The target is the quinol monooxygenase YgiN from Variovorax, possibly a single domain of it.

Target sequence: MKRMIRYRLKADCVAENERLAAAVYEELRRVRPAGLRYATFRLDDGVSFVHLVSYEENTATDTLTSLASFKAFTAGVRDRCEDPPVTTELKEIGSYGFFDR

Starting nanobody, numbered sequentially like the target: EVQLVESGGGLVQPGGSLRLSCAASGYTSSIGDMGWYRQAPGKGREFVAAIRRSGSTTYADSVKGRFTISRDNSKNTVYLQMNSLRAEDTAVYYCAAEPKYSYFGNYWGQGTQVTVSS

Backbone model:
Amino acid sequence: MKRMIRYRLKADCVAENERLAAAVYEELRRVRPAGLRYATFRLDDGVSFVHLVSYEENTATDTLTSLASFKAFTAGVRDRCEDPPVTTELKEIGSYGFFDR
Amino acid sequence: EVQLVESGGGLVQPGGSLRLSCAASGYTSSIGDMGWYRQAPGKGREFVAAIRRSGSTTYADSVKGRFTISRDNSKNTVYLQMNSLRAEDTAVYYCAAEPKYSYFGNYWGQGTQVTVSS
């Protein structure tokens, strides 16, 4: 399973969004959930964000969303946005250096 | 679509207890986690507790040991038992339902007021 989430923030919410995201990565490094790949990028406009989420086959697909830090991140994410998050399902057509086995 | 209706809020003295309920209706087979969030005046919406269909729970540190979330999957209902309430627990409490397949796209209830005051 591979998904992309894209949204655009209110300019004064960028620092808060990045602080909350950093807490998620701190928890991920501690919990180390198996089969999850997760990345967050800020785009060149300084206010748009893309998250990539991937779970390996036969892996629980809720190990990211069940984290307390992730729930804290999402609690206000819509309120921080100018353009709300959109989730897009991805079909992998190739990968180099990301999803290699 | 999913609709959420909260109940059980009210006025309570410090140290008291309340039990919140939230019933989900509509396309409920699409729901994964259910949970509770709260918003005090002048503050952002804060995570309180969540529960998976499996019964696994997650709590915010500020409520651990005082609040208990539970779920009845047959009724599509989630409950929040709040004990040892404090003035800082005063907020509008919102029920949330997380879709299984959509990230960052919770369904929200209208909210129920909880006021903790002498």
């Amino acid at each position: 399973m591979k998904r992309m989430i894209r949204y655009r923030l209110k300019a004064d919410c960028v620092a808060e969004n990045e602080r909350l995201a950093a807490a998620v990565y701190e928890e991920l490094r501690r919990v180390r959930p198996a089969g999850l790949r997760y990345a967050t990028f800020r785009l060149d406009d300084g206010v748009s964000f893309v998250h990539l989420v991937s779970y390996e086959e036969n892996t629980a697909t809720d190990t990211l969303t069940s984290l307390a830090s992730f729930k804290a991140f999402t609690a206000g994410v819509r309120d921080r946005c100018e353009d709300p998050p959109v989730t897009t399902e991805l079909k992998e057509i190739g990968s180099y250096g990301f999803f290699d086995r | 679509e999913v609709q959420l209706v909260e109940s059980g809020g009210g006025l309570v003295q410090p140290g008291g207890s309340l039990r919140l309920s939230c019933a989900a209706s509509g396309y409920t087979s699409s729901i994964g986690d259910m949970g509770w969030y709260r918003q005090a005046p002048g503050k952002g919406r804060e995570f309180v507790a969540a529960i998976r269909r499996s019964g696994s729970t997650t709590y915010a540190d500020s409520v651990k040991g005082r609040f208990t979330i539970s779920r009845d999957n047959s009724k599509n209902t989630v409950y929040l038992q709040m004990n040892s309430l404090r003035a800082e627990d005063t907020a509008v409490y919102y029920c949330a339902a997380e879709p299984k397949y959509s990230y960052f796209g919770n369904y929200w209830g209208q909210g129920t007021q909880v006021t903790v005051s002498s």

All structures and outcomes here are computational predictions, not experimental measurements.

## Mutant 1: N106K

N106, in the binder's CDR3, has no steady contact with the target. Following N106K, the binder is predicted to bind much more tightly, and this mutant becomes the parent sequence. K106 hydrogen-bonds to target T74, and binder Y103 picks up packing on target Y55. The long, flexible lysine probably reaches a polar partner too distant for asparagine.

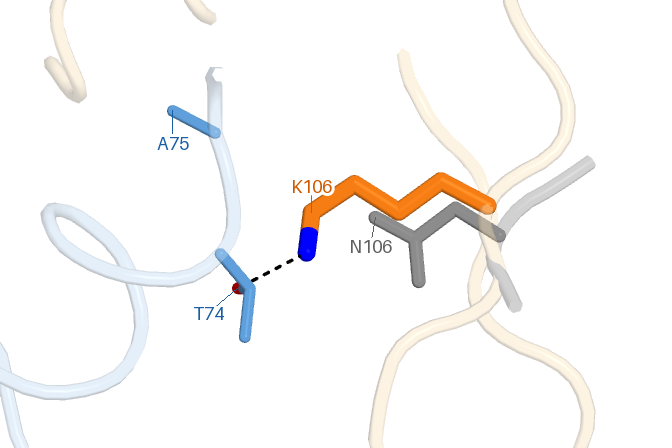
N106K with target T74 and A75; in the close-ups, the old side chain is gray, the new one orange and target residues blue. The close-ups each come from a single predicted structure, whose polar contacts are dashed; a bond that most other predictions lack is treated as absent in the text.

## Mutant 2: D33N

D33, in CDR1, forms a salt bridge with target K71 but also lies near the like charge of target D62. The predicted effect of D33N is an impairment, so the parent sequence stays. N33 hydrogen-bonds to target S66, while the salt bridge and binder T58's bond to the S66 backbone are lost. Pairing with K71 seems worth more than relief from the repulsion.

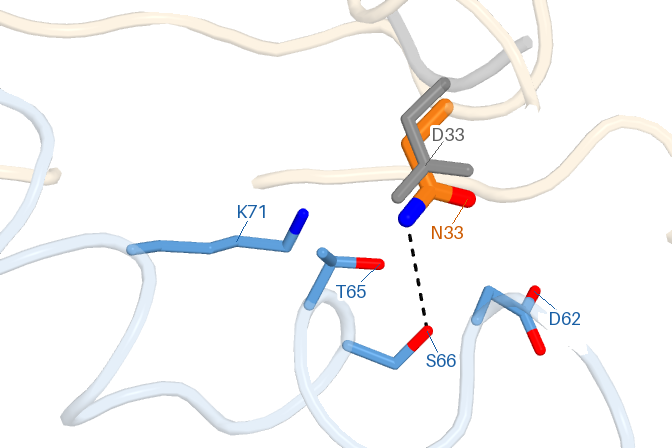
D33N with target D62, T65, S66 and K71.

## Mutant 3: Y103L

Y103, in CDR3, lies across target R3, I5, V53, Y55, L64 and T65. The binder with Y103L is expected to outbind the parent sequence, and the mutation is carried forward. L103 touches only target V53 and F70, but binder K106 now packs on T74, and binder D33 no longer crowds D62. A compact aliphatic side chain may suit this hydrophobic patch and let neighboring residues settle better.

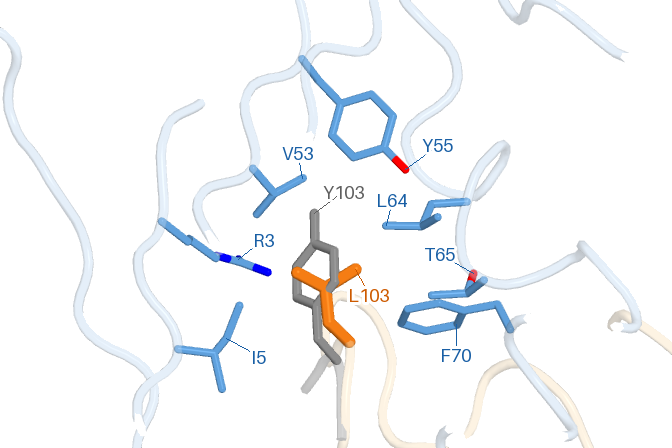
Y103L with target R3, I5, V53, Y55, L64, T65 and F70.

## Mutant 4: E98D

E98, in CDR3, makes a second salt bridge to target K71. Judged against the parent sequence, the E98D mutant's modelled hold is far looser, and it is dropped. D98 keeps the bridge, but the surroundings shift. Binder D33 approaches target D62 and bonds to S66, binder Y37 meets K71, and binder T58 loses its bond to the S66 backbone. The shorter acid may reach K71 only by disturbing the fit.

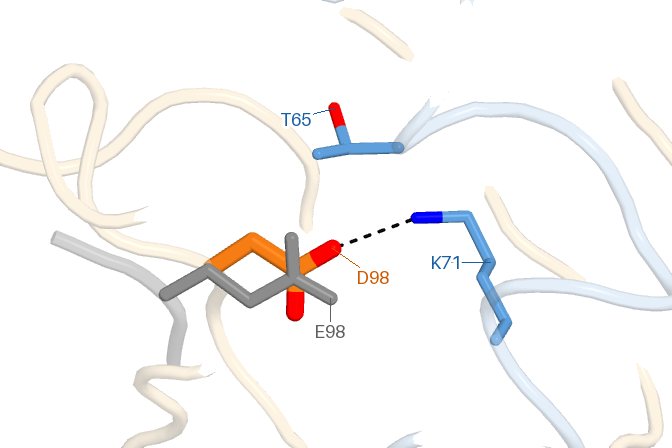
E98D with target T65 and K71.

## Mutant 5: A50Y

A50, in CDR2, rests against target K71. Swap in A50Y and the binder is predicted to end up much weaker, so alanine stays. The mutant has no reliable modelled pose from which to read contacts. A tyrosine ring probably cannot fit where K71 lies close against the binder.

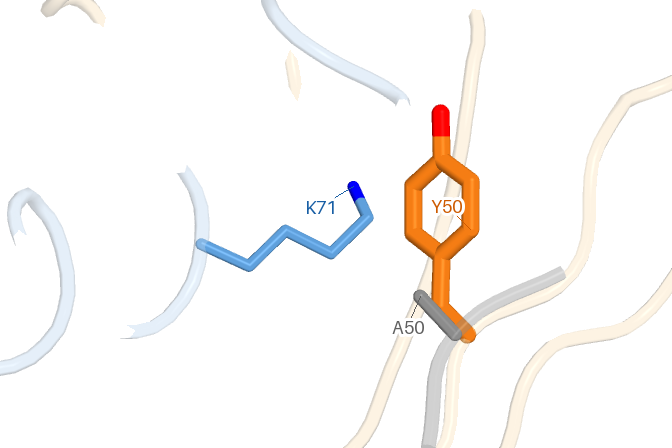
A50Y with target K71.

## Mutant 6: A50P

This mutation replaces the same alanine beside target K71 with proline. Following A50P, the binder is expected to bind far less tightly, and the parent sequence is unchanged. The model again finds no convincing placement. Proline is fairly small, but it lacks a backbone NH and may distort the strand that supports CDR2.

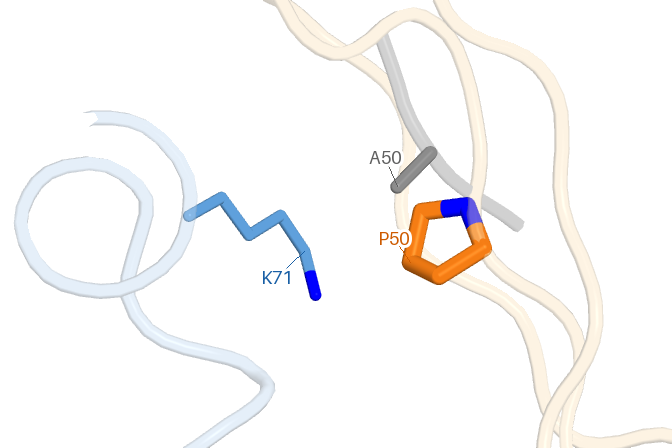
A50P with target K71.

## Mutant 7: T58N

T58, in CDR2, hydrogen-bonds to the backbone of target S66 and packs on A68. For T58N the prediction is a large impairment, and threonine is retained. The mutant's position on the target is uncertain. Asparagine can also donate a hydrogen bond, but it probably cannot reproduce threonine's pairing of a short hydroxyl with a methyl for packing.

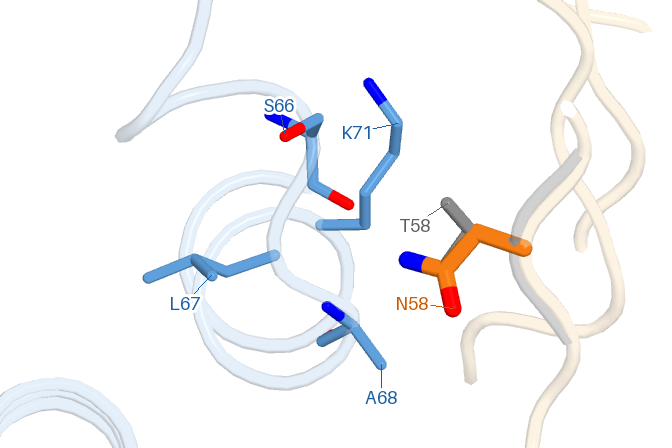
T58N laid onto the parent sequence's pose, with target S66, L67, A68 and K71.

## Mutant 8: F104L

F104, in CDR3, fills a largely hydrophobic pocket lined by target I5, Y7, H51, F70, F73, T74, V77 and P85. The binder with F104L is predicted to fall far short of the parent sequence and is set aside. No dependable pose emerges. Leucine is hydrophobic too, so the pocket likely needs the size and flat face of the phenyl ring.

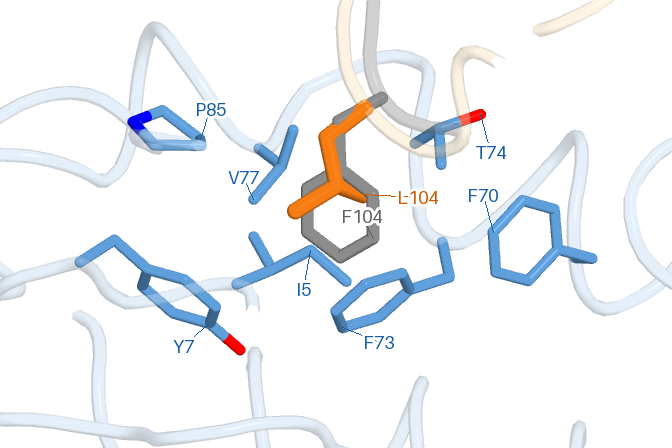
F104L with target I5, Y7, F70, F73, T74, V77 and P85.

## Mutant 9: E98N

Here a neutral amide replaces binder E98, which pairs with target K71. Compared with the parent sequence, the E98N mutant's predicted grip is much looser, so glutamate stays. The model cannot place this mutant with confidence. Asparagine gives up both charge and length, and the result with E98D suggests that length matters even when the charge is kept.

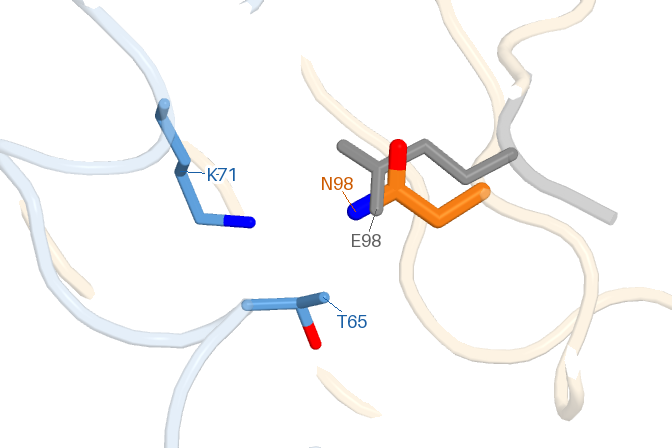
E98N with target T65 and K71.

## Mutant 10: Y59N

Y59, in CDR2, only grazes target A68. Swap in Y59N and the binder is expected to bind about as well as the parent sequence, which remains in place. N59 makes the same marginal contact. This side chain probably contributes little to the interface.

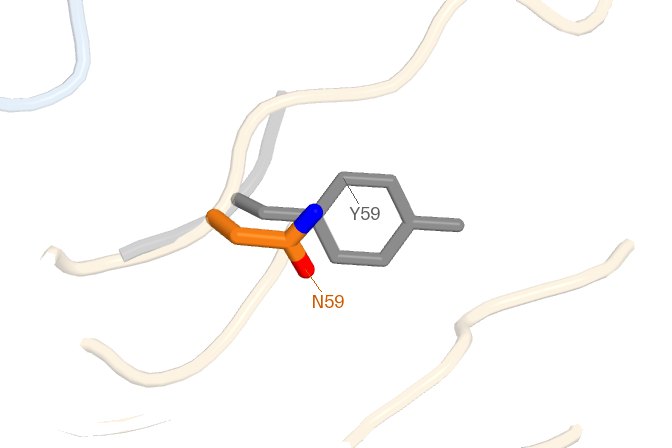
Y59N, with no target residue close enough to be drawn.

## Mutant 11: L103F

Binder L103 sits against target V53 and F70. Following L103F, the binder is predicted to bind less tightly, so leucine is kept. F103 spreads over target M1, R3, V53, Y55, L64 and T65, much as tyrosine did. Binder R52 gains a hydrogen bond to target S66, but binder D33 is again close to D62. Both aromatic residues touch more of the target than leucine yet fare worse, perhaps because a ring here forces a less favorable fit nearby.

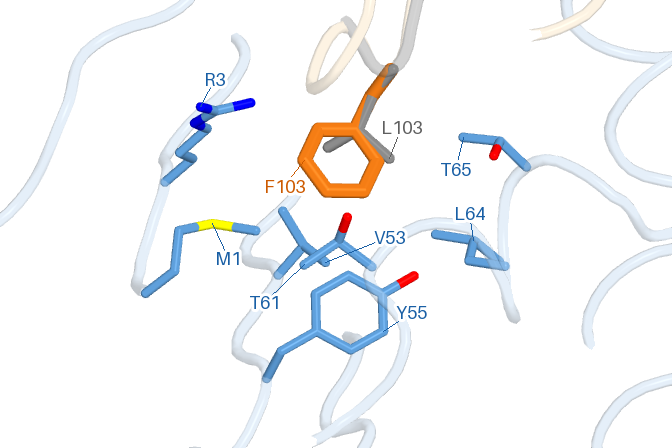
L103F with target M1, R3, V53, Y55, T61, L64 and T65.

## Mutant 12: R52I

R52, in CDR2, forms a salt bridge with target D62. The computed effect of R52I is a severe impairment, and the mutation is discarded. I52 hardly reaches D62, and binder K106 stops packing on target T74. New contacts from binder Y101 to target T61 and from binder L103 to target L64 do not compensate. The acidic D62 likely needs a long, positive partner.

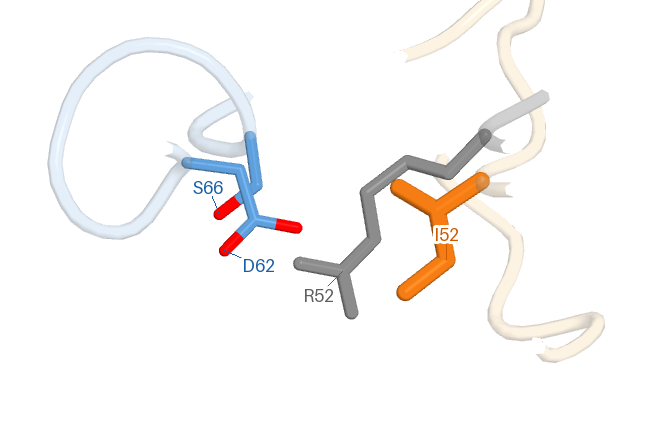
R52I with target D62 and S66.

## Mutant 13: D33Y

In the current parent sequence, binder D33 pairs with target K71 without crowding D62. The binder with D33Y is expected to underperform it by a wide margin, so aspartate stays. No trustworthy pose is found. Like asparagine, tyrosine removes the charge, and its added bulk may explain the larger loss.

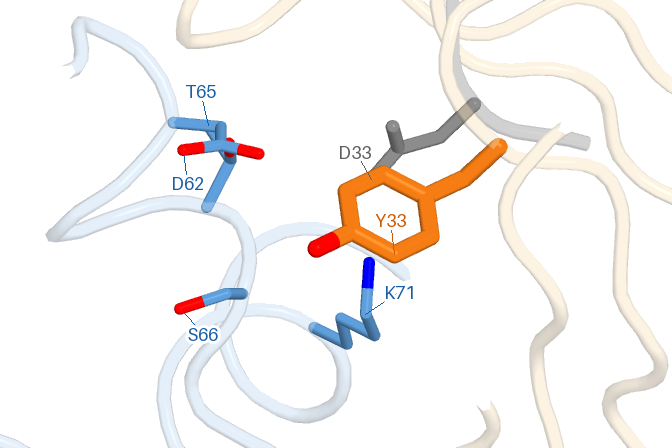
D33Y with target D62, T65, S66 and K71.

## Mutant 14: Y101G

Y101, in CDR3, hydrogen-bonds to target R3 through its backbone. Judged against the parent sequence, the Y101G mutant's modelled hold is firmer, and it becomes the new parent sequence. G101 keeps the backbone bond. Binder R52 adds a hydrogen bond to target S66, and binder L103 trades contact with F70 for R3. The ring appears dispensable, and glycine may free the loop to sit more comfortably.

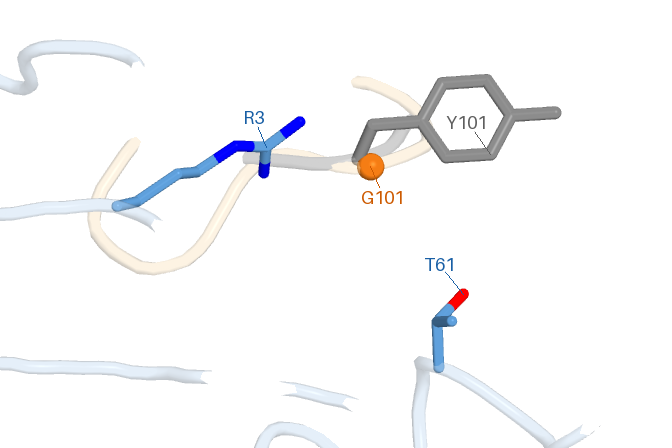
Y101G with target R3 and T61.

## Mutant 15: F104H

Binder F104 still occupies the pocket that includes target Y7, F70, F73 and V77. Swap in F104H and the binder is predicted to end up weaker, so phenylalanine remains. H104 retains packing only on target I5 and P85, and it hydrogen-bonds to T87. A smaller, polar ring seems a poor substitute in this hydrophobic site, even with the new bond.

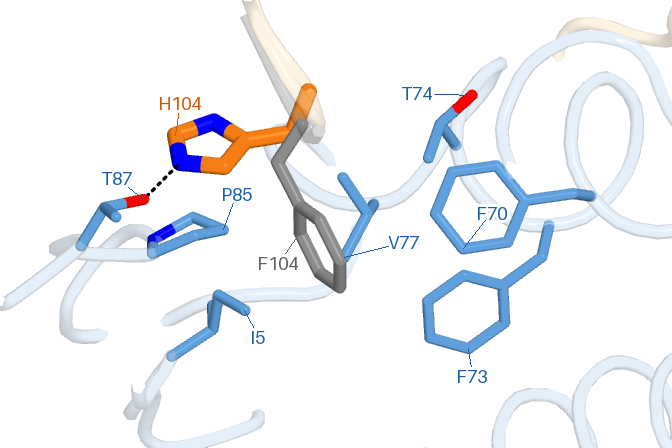
F104H with target I5, F70, F73, T74, V77, P85 and T87.

## Mutant 16: K106N

Binder K106 hydrogen-bonds to target T74, and this mutation restores the starting residue. Following K106N, the binder is expected to bind less tightly, and lysine is retained. N106 once more lacks a steady contact. This supports the inference that lysine's reach still helps after the other CDR3 changes.

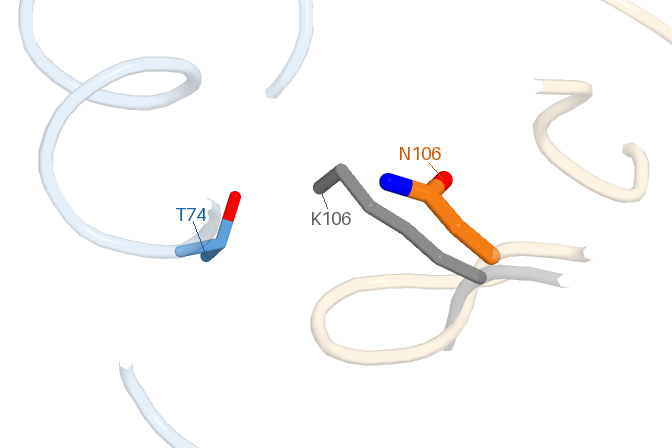
K106N with target T74.

## Mutant 17: E98D

Binder E98, which bridges to target K71, is shortened again, now with G101 present. The prediction for E98D is an impairment, milder than before, and the parent sequence stands. D98 keeps the salt bridge, binder L103 shifts from target R3 to F70, and binder D33 moves near D62. That like-charge approach appears in both E98D mutants and may be a cost of the shorter side chain.

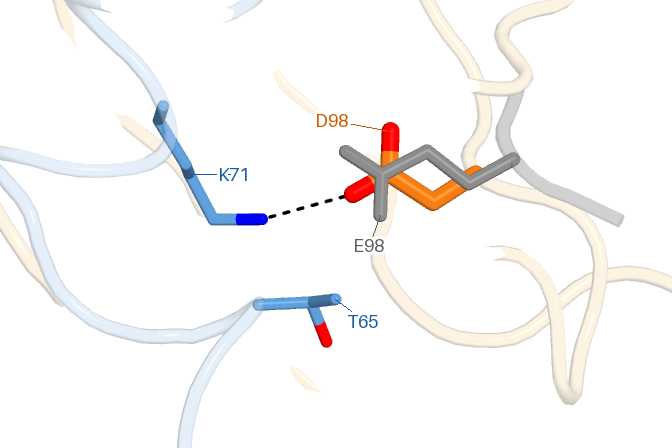
E98D with target T65 and K71.

## Mutant 18: R52Y

Binder R52 now has both a salt bridge to target D62 and a hydrogen bond to S66. The binder with R52Y is predicted to bind far more weakly than the parent sequence and is not kept. Y52 bonds to the S66 backbone and packs on S66 and K71, but the salt bridge is gone, as is binder L103's contact with target R3. As with isoleucine, neutral contacts apparently cannot replace the charge pair.

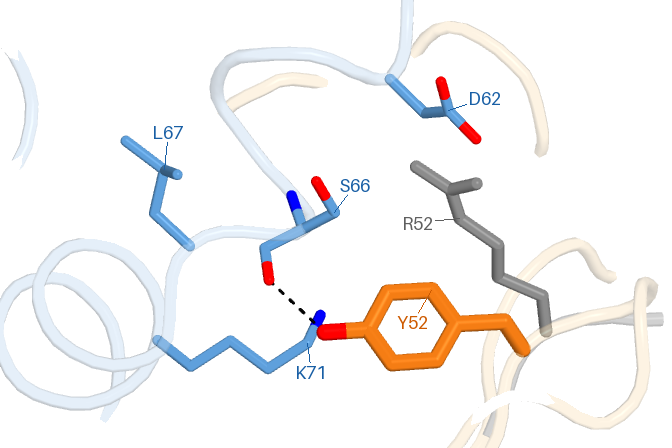
R52Y with target D62, S66, L67 and K71.

## The resulting design

The best design carries Y101G+Y103L+N106K. It is predicted to bind far better than the starting nanobody, and its interface is modelled with confidence.

Final sequence: EVQLVESGGGLVQPGGSLRLSCAASGYTSSIGDMGWYRQAPGKGREFVAAIRRSGSTTYADSVKGRFTISRDNSKNTVYLQMNSLRAEDTAVYYCAAEPKGSLFGKYWGQGTQVTVSS

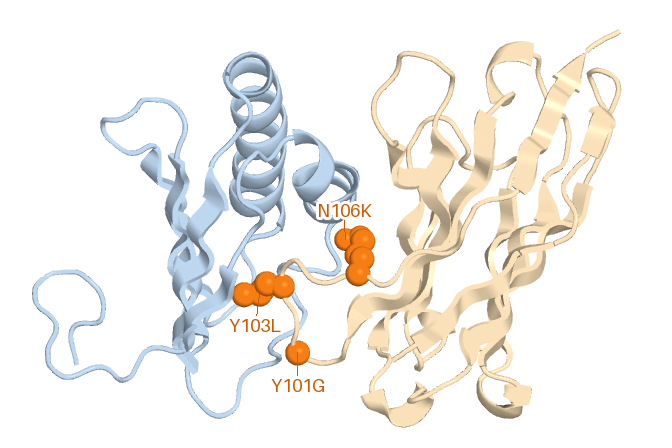
The whole final complex, with the target pale blue, the binder pale orange and the side chains that differ from the start as orange spheres.

## What the target wants

The predictions favor phenylalanine at binder position 104, filling the pocket around target F70, F73 and V77. They also favor specific charge pairs: binder D33 and the full-length E98 for target K71, and binder R52 for target D62. Nearby, the binder does best with a small alanine at 50 against K71 and threonine at 58 against S66 and A68. Framework residues Y37 and F47 pack on the target helix spanning A68 to A75, though neither is varied here.

The predicted gains all lie in CDR3: glycine at 101, where the backbone bonds to target R3, leucine at 103 against V53, and lysine at 106 to reach T74. Position 59 tolerates asparagine.

The predictions argue against neutralizing the salt bridges, shortening E98, putting a bulky residue or proline at 50, using asparagine at 58, placing an aromatic ring at 103, or making 104 smaller or more polar. Extra contacts alone are a poor guide, since several mutants gain them and are still predicted to bind more weakly.